# Interface review of a minibinder against bacterial ribosomal protein uS5

The target, small ribosomal subunit protein uS5: MIKDDVSSSEMEEYVVQVKRCSKVVKGGRRMSFSAVVVVGDHKGCVGYGLGKANEVADAIRKGGDIARKTLFQIKLCGTTIPHDVLGKFSASKVMLKPAVDGTGVIAGGGARVVLNLAGVHNVLAKSMGSNNKWNVVHATINALQQLRTKAEADAMRGVSRPDHCPAGAPETKL

The 64-residue starting binder: EPPFPVDASDYSAEEFRAYLRRYGRSIEFLLRMIPRMSDEAYRRHSSALNEAFIRLQEEERAAQ

The site combined a target strand running from E12 to R20 with two helical patches, one around V56 and I60, the other around G109, R112 and V113. Binder helix 3 followed the strand, while helix 2 and the loop after it covered target V56, I60 and R20.

All structures were computed, and each mutation's effect was inferred from a model's assessment of the interface, with nothing measured. Mutations always refer to the binder.

## The R20 region and helix 3

The first variant combined P35K and Y42H. Binder P35 had rested against target F33 and made a backbone hydrogen bond to R20, while binder Y42 lay against target K19 and R20 and bonded to the backbone of V18 and R20. The pair was predicted to destabilize the complex. The binder could not be placed reliably, and neither mutation could be blamed individually.

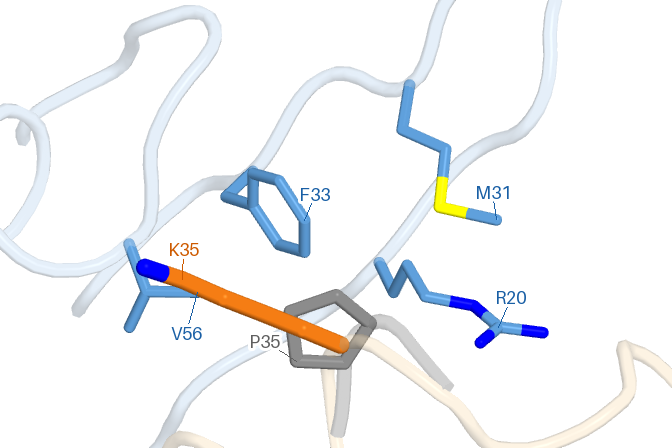
P35K is overlaid on the earlier pose near target R20 and F33, with the old side chain gray, the new one orange and target residues blue. Only one of the repeated predictions is pictured each time, with dashes for its possible hydrogen bonds; the description keeps to bonds found in a majority of the models.

E58D shortened the acid that formed a salt bridge with target R112. It was predicted to be harmless, though no improvement. The binder adopted another pose, with its D58 pairing with target R20, so this said little about the original bridge.

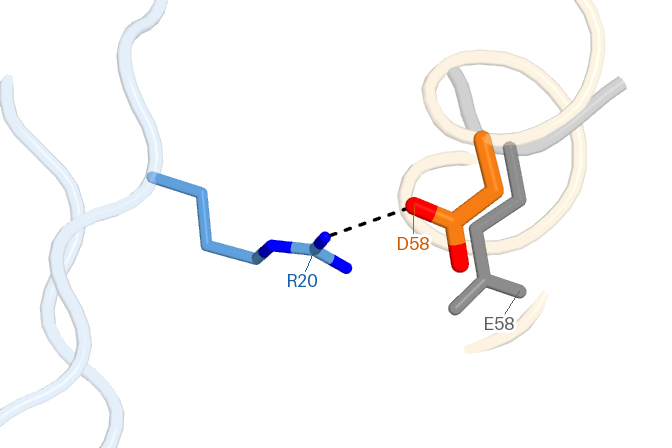
E58D is shown near target R20, with the old binder laid onto the new pose.

D39E and Q57F came together. Binder D39 had bridged to target R20 and R29, and binder Q57 had touched target Y14 and V15, hydrogen bonding to the latter's backbone. The result was computed to be unfavorable, and no dependable pose emerged. Phenylalanine's inability to make that side-chain bond may have contributed.

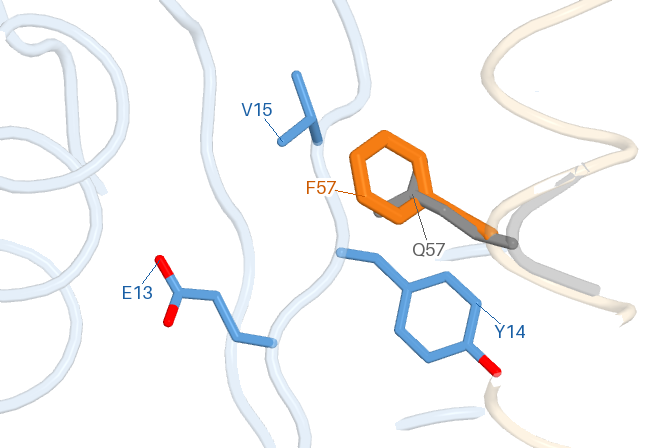
Q57F is overlaid on the earlier pose beside target E13, Y14 and V15.

The next variant paired I54F with E58D, changing the isoleucine seated on target V16, G109 and V113 and the acid facing R112. Predicted stability was essentially unchanged, and the start remained the running best. Both new residues hydrogen bonded to target Y14, and binder P35 reached target V56, perhaps offsetting lost bonds to target R112 and H42.

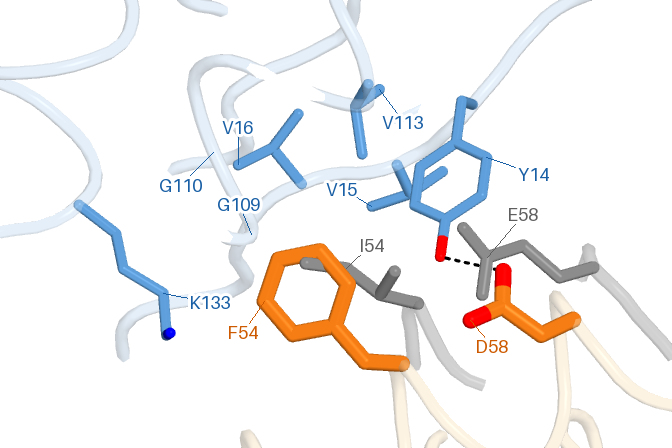
I54F and E58D are shown with target Y14, V16, G109 and V113.

## The hydrophobic patches and the strand

E1P and L31I altered a terminus without steady target contact and a leucine lying on target V56 and I60. They were predicted to stabilize the complex greatly, and both entered the running best. Binder I31 added target A57 to those contacts, and binder I34 gained target F33, although some contacts went, including binder D39's bridge to target R29. Isoleucine's branching near the backbone plausibly fitted this patch better, but the mutations were never separated.

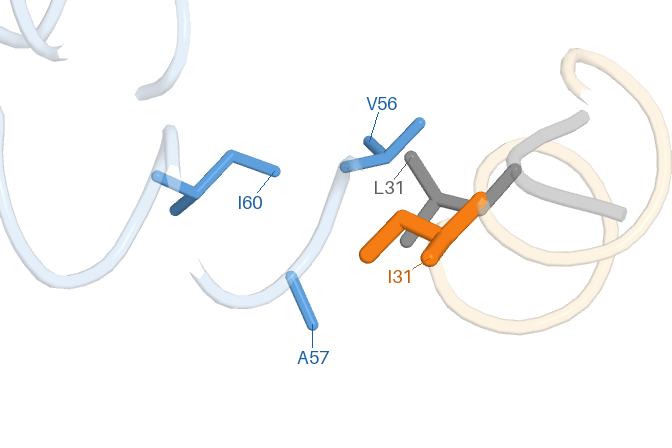
L31I is shown against target V56, A57 and I60.

I54F was then tried alone, where isoleucine touched target V16, G109, V113 and K133. The computed effect was strongly unfavorable. Phenylalanine held no steady contact, and binder E58 lost target R112, suggesting that the ring fitted poorly and disturbed its neighbor.

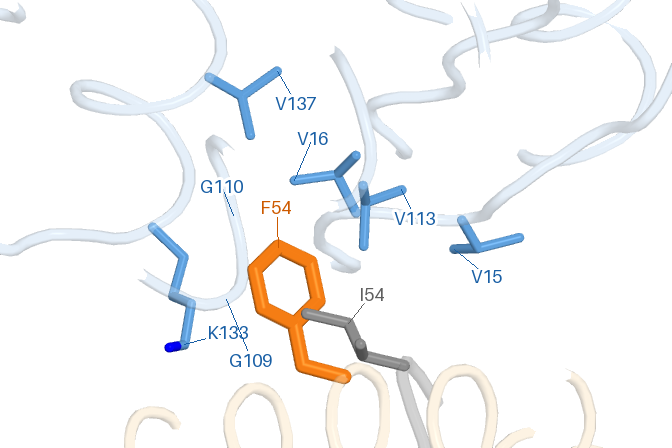
I54F is shown among target V16, G109, V113 and K133.

Y11M, at a loop position without steady contact, accompanied I34L. Binder I34 had nestled against target V18, R20 and F33, with a backbone hydrogen bond to R20. This variant was predicted to be harmful. Leucine kept that bond and target V18 but exchanged packing against R20 and F33 for V56, while binder D39 regained target R29.

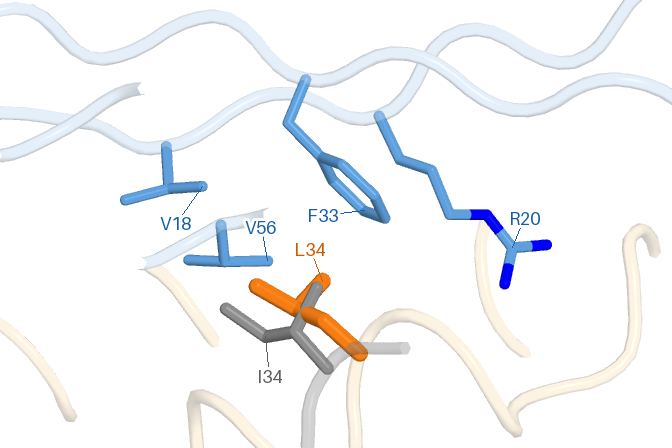
I34L is shown with target V18, R20, F33 and V56.

I34L by itself changed the same contact with target V18, R20 and F33. It too was predicted to destabilize the complex. Leucine retained F33 this time but again traded packing against R20 for V56, so isoleucine's shape probably suited the surface beside R20 better.

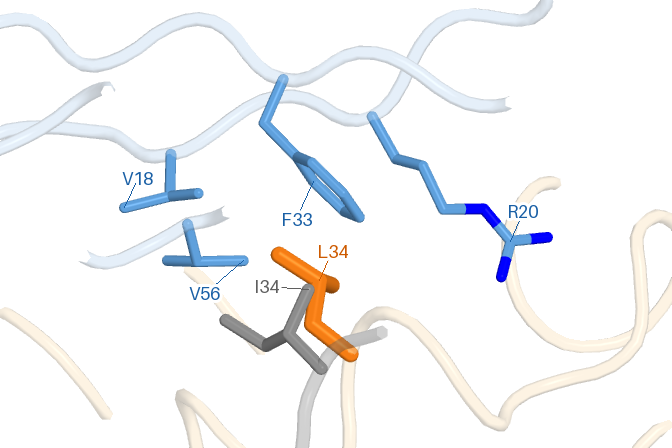
The single mutation I34L is shown beside target V18, R20, F33 and V56.

D39A and Q57I replaced the acid paired with target R20 and the glutamine bonded to the backbone of target V15. Together they were computed to be unfavorable. The pose changed, leaving binder A39 without a steady partner and binder I57 on target F33. Losing polar anchors at both ends of helix 3 may have let it move.

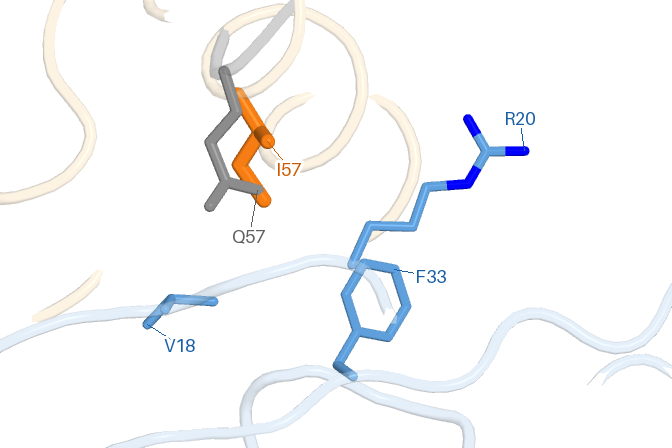
Q57I is shown near target V18, R20 and F33, with the old binder laid onto the new pose.

## Along helix 3

S47D put a charge at a position with no lasting target contact. It was predicted to be helpful and joined the running best. The aspartate also made no steady contact, but binder D39 recovered its bridge to target R29. Longer-range attraction to the target's basic residues is a possible reason, though the contacts did not establish one.

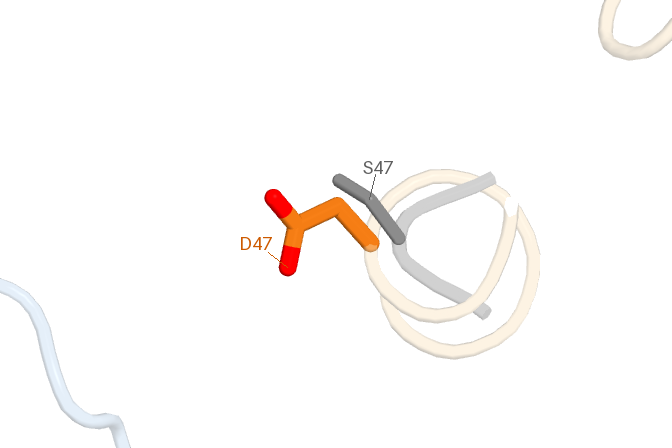
S47D is shown with no target residue near enough to draw.

A8F and I54F placed rings at a loop position lacking steady contact and at the position covering target V16, G109 and V113. A large destabilization was predicted. Binder F8 found no partner, while F54 touched target Y14 and V113 but not V16 or G109, again suggesting a poor fit.

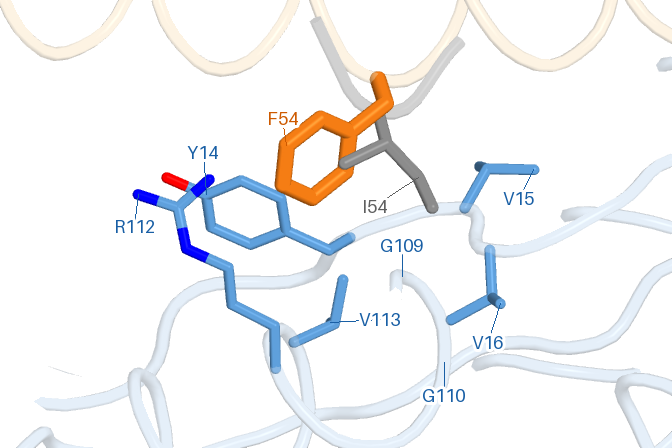
I54F is shown near target Y14, V16, G109 and V113.

I54F and E58D were combined again, now on the updated running best, altering contacts with target V16, G109, V113 and R112. Here the pair was predicted to be harmful. The ring kept isoleucine's partners and both residues bonded to target Y14, but the R112 bridge disappeared, as did binder Y42's bond to target V18 and binder F53's contact with target V15. Accommodating the pair apparently cost contacts further along the helix.

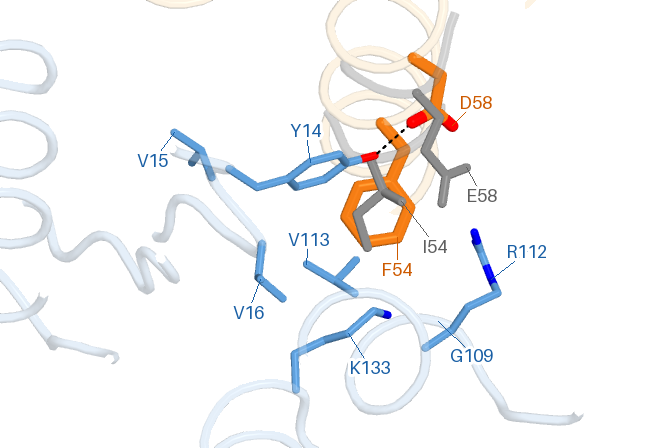
I54F and E58D are shown with target Y14, V16, R112 and V113.

L49I and Q57H changed a leucine without steady contact and the glutamine lying on target Y14 and V15. The combination was computed to be favorable, and both were carried forward. Histidine preserved the packing and the bond to V15's backbone, and binder I34 gained target V56. A ring able to hydrogen bond may suit this strand, although this variant did not isolate its contribution.

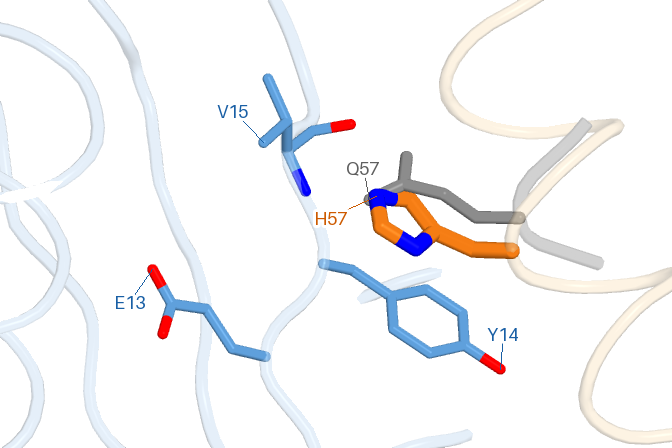
Q57H is shown beside target E13, Y14 and V15.

On this running best, I54F once more replaced the isoleucine against target V16, G109 and V113. It was predicted to be very harmful. The ring met target Y14, R112 and V113, apparently too bulky to settle easily against V16 and G109.

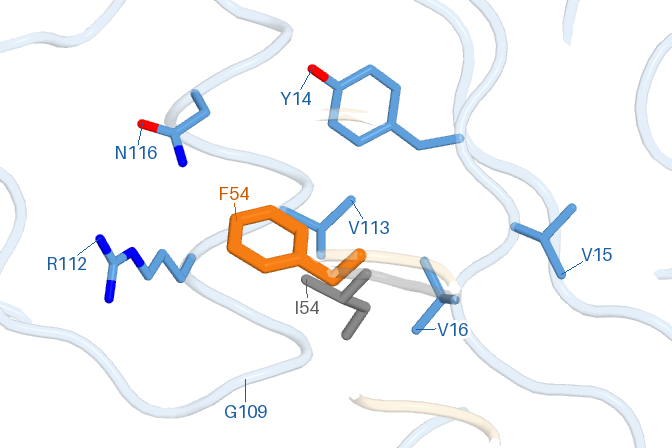
I54F is shown among target Y14, V16, G109, R112 and V113.

I54F was next joined by H57Q, changing that same hydrophobic contact and reverting the histidine on target Y14 and V15. The outcome was computed to be strongly unfavorable. Glutamine kept histidine's contacts, but phenylalanine touched only target Y14 and the R112 bridge was lost, consistent with trouble at binder position 54.

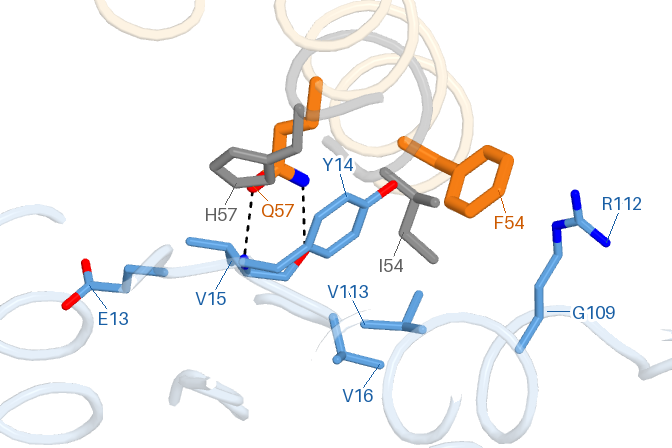
I54F and H57Q are shown with target Y14, V15, V16 and R112.

## Around target R20 and R112

Y42R replaced the tyrosine that leaned on target R20 and bonded to the backbone of V18 and R20. It was predicted to destabilize the complex severely. The binder shifted to another pose, with its R42 against target A57. Lost hydrogen bonds and repulsion from target K19 and R20 were plausible causes.

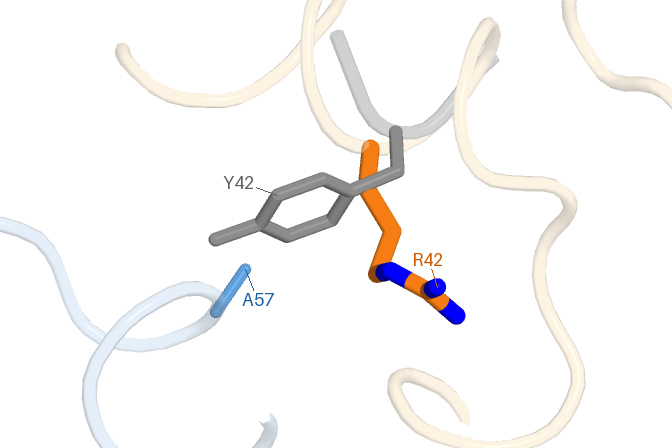
Y42R is shown near target A57, with the old binder laid onto the new pose.

S38W enlarged a loop residue whose backbone bonded to target R20. The change was computed to be neutral and was not kept. Tryptophan only grazed R20, so its bulk seemed to offer little.

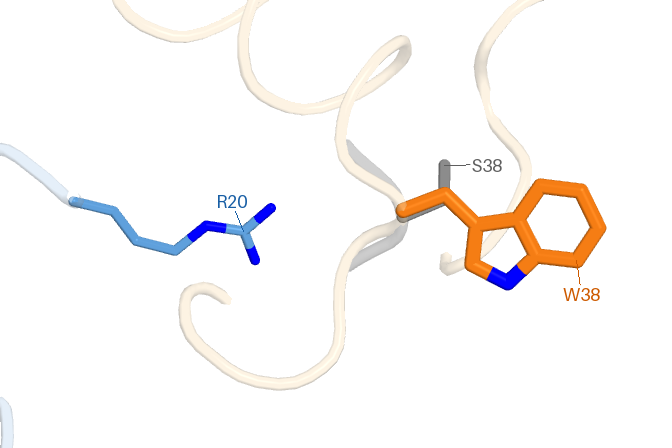
S38W is shown beside target R20.

H57Q and E58D altered the neighbors contacting target Y14, V15 and R112. The prediction was that they were harmful together. Both kept their partners and aspartate added a bond to target Y14, but binder R61 stopped packing against target H42, perhaps reflecting a small shift of the helix end.

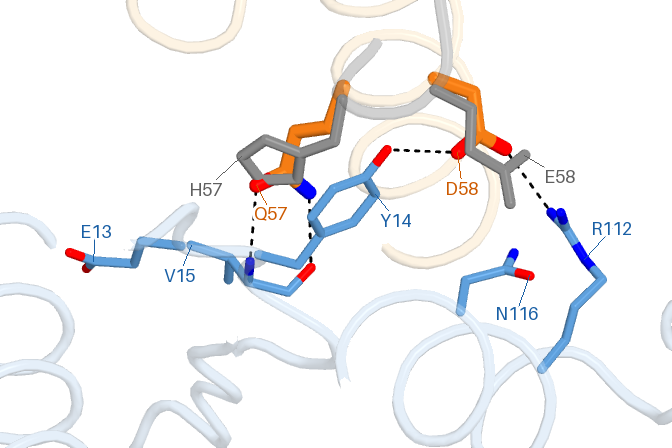
H57Q and E58D are shown with target Y14, V15 and R112.

E58D alone shortened the acid paired with target R112. In this background it was computed to be unfavorable. The salt bridge survived, so the contacts did not explain the loss.

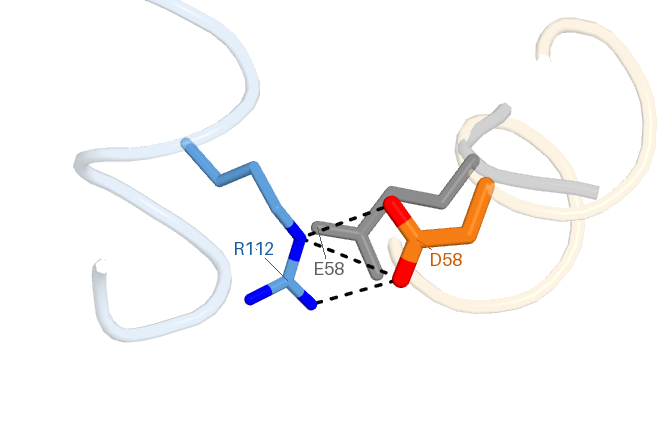
E58D is shown near target R112, with the old binder laid onto the new pose.

## What uS5 wants from a binder

The best design carried E1P, L31I, S47D, L49I and Q57H. Its interface was modelled confidently and was predicted to be far more favorable than the starting one.

Its sequence: PPPFPVDASDYSAEEFRAYLRRYGRSIEFLIRMIPRMSDEAYRRHSDAINEAFIRLHEEERAAQ

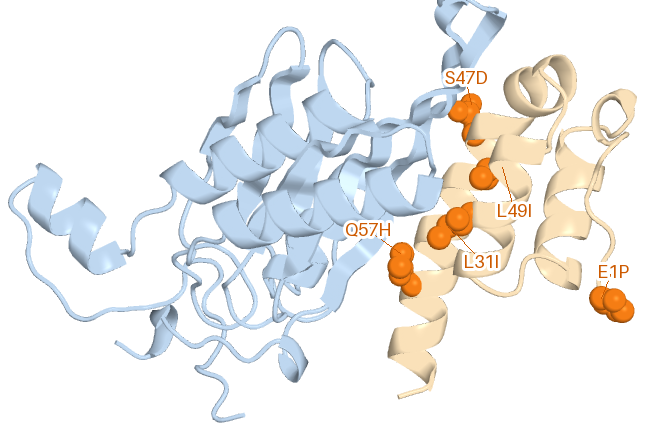
The whole final complex is shown with the target pale blue, the binder pale orange and side chains that differ from the start as orange spheres.

The predictions favored isoleucine at three binder positions: 31 against target V56, A57 and I60; 34 against target V18, R20, F33 and V56; and 54 against target V16, G109 and V113. Single mutations supported the last two, whereas I31 arrived with P1. Even leucine was unfavorable at 34. Phenylalanine at 54 was harmful in every variant except its pairing with E58D on the starting design.

Along the strand, the favored design had side chains that could both pack and hydrogen bond to the target backbone: binder Y42, N50 and H57. Variants with histidine or arginine at 42, or a purely hydrophobic residue at 57, fared worse, though only Y42R was tested alone.

The predictions also favored keeping acids opposite the target's arginines, with binder D39 facing target R20 and R29, and glutamate rather than aspartate at binder 58 facing target R112. Binder D47 helped without steady contact. Binder N50, F53 and R61, the last paired with target E12, were never varied, so the case for keeping them rests on their modelled contacts alone.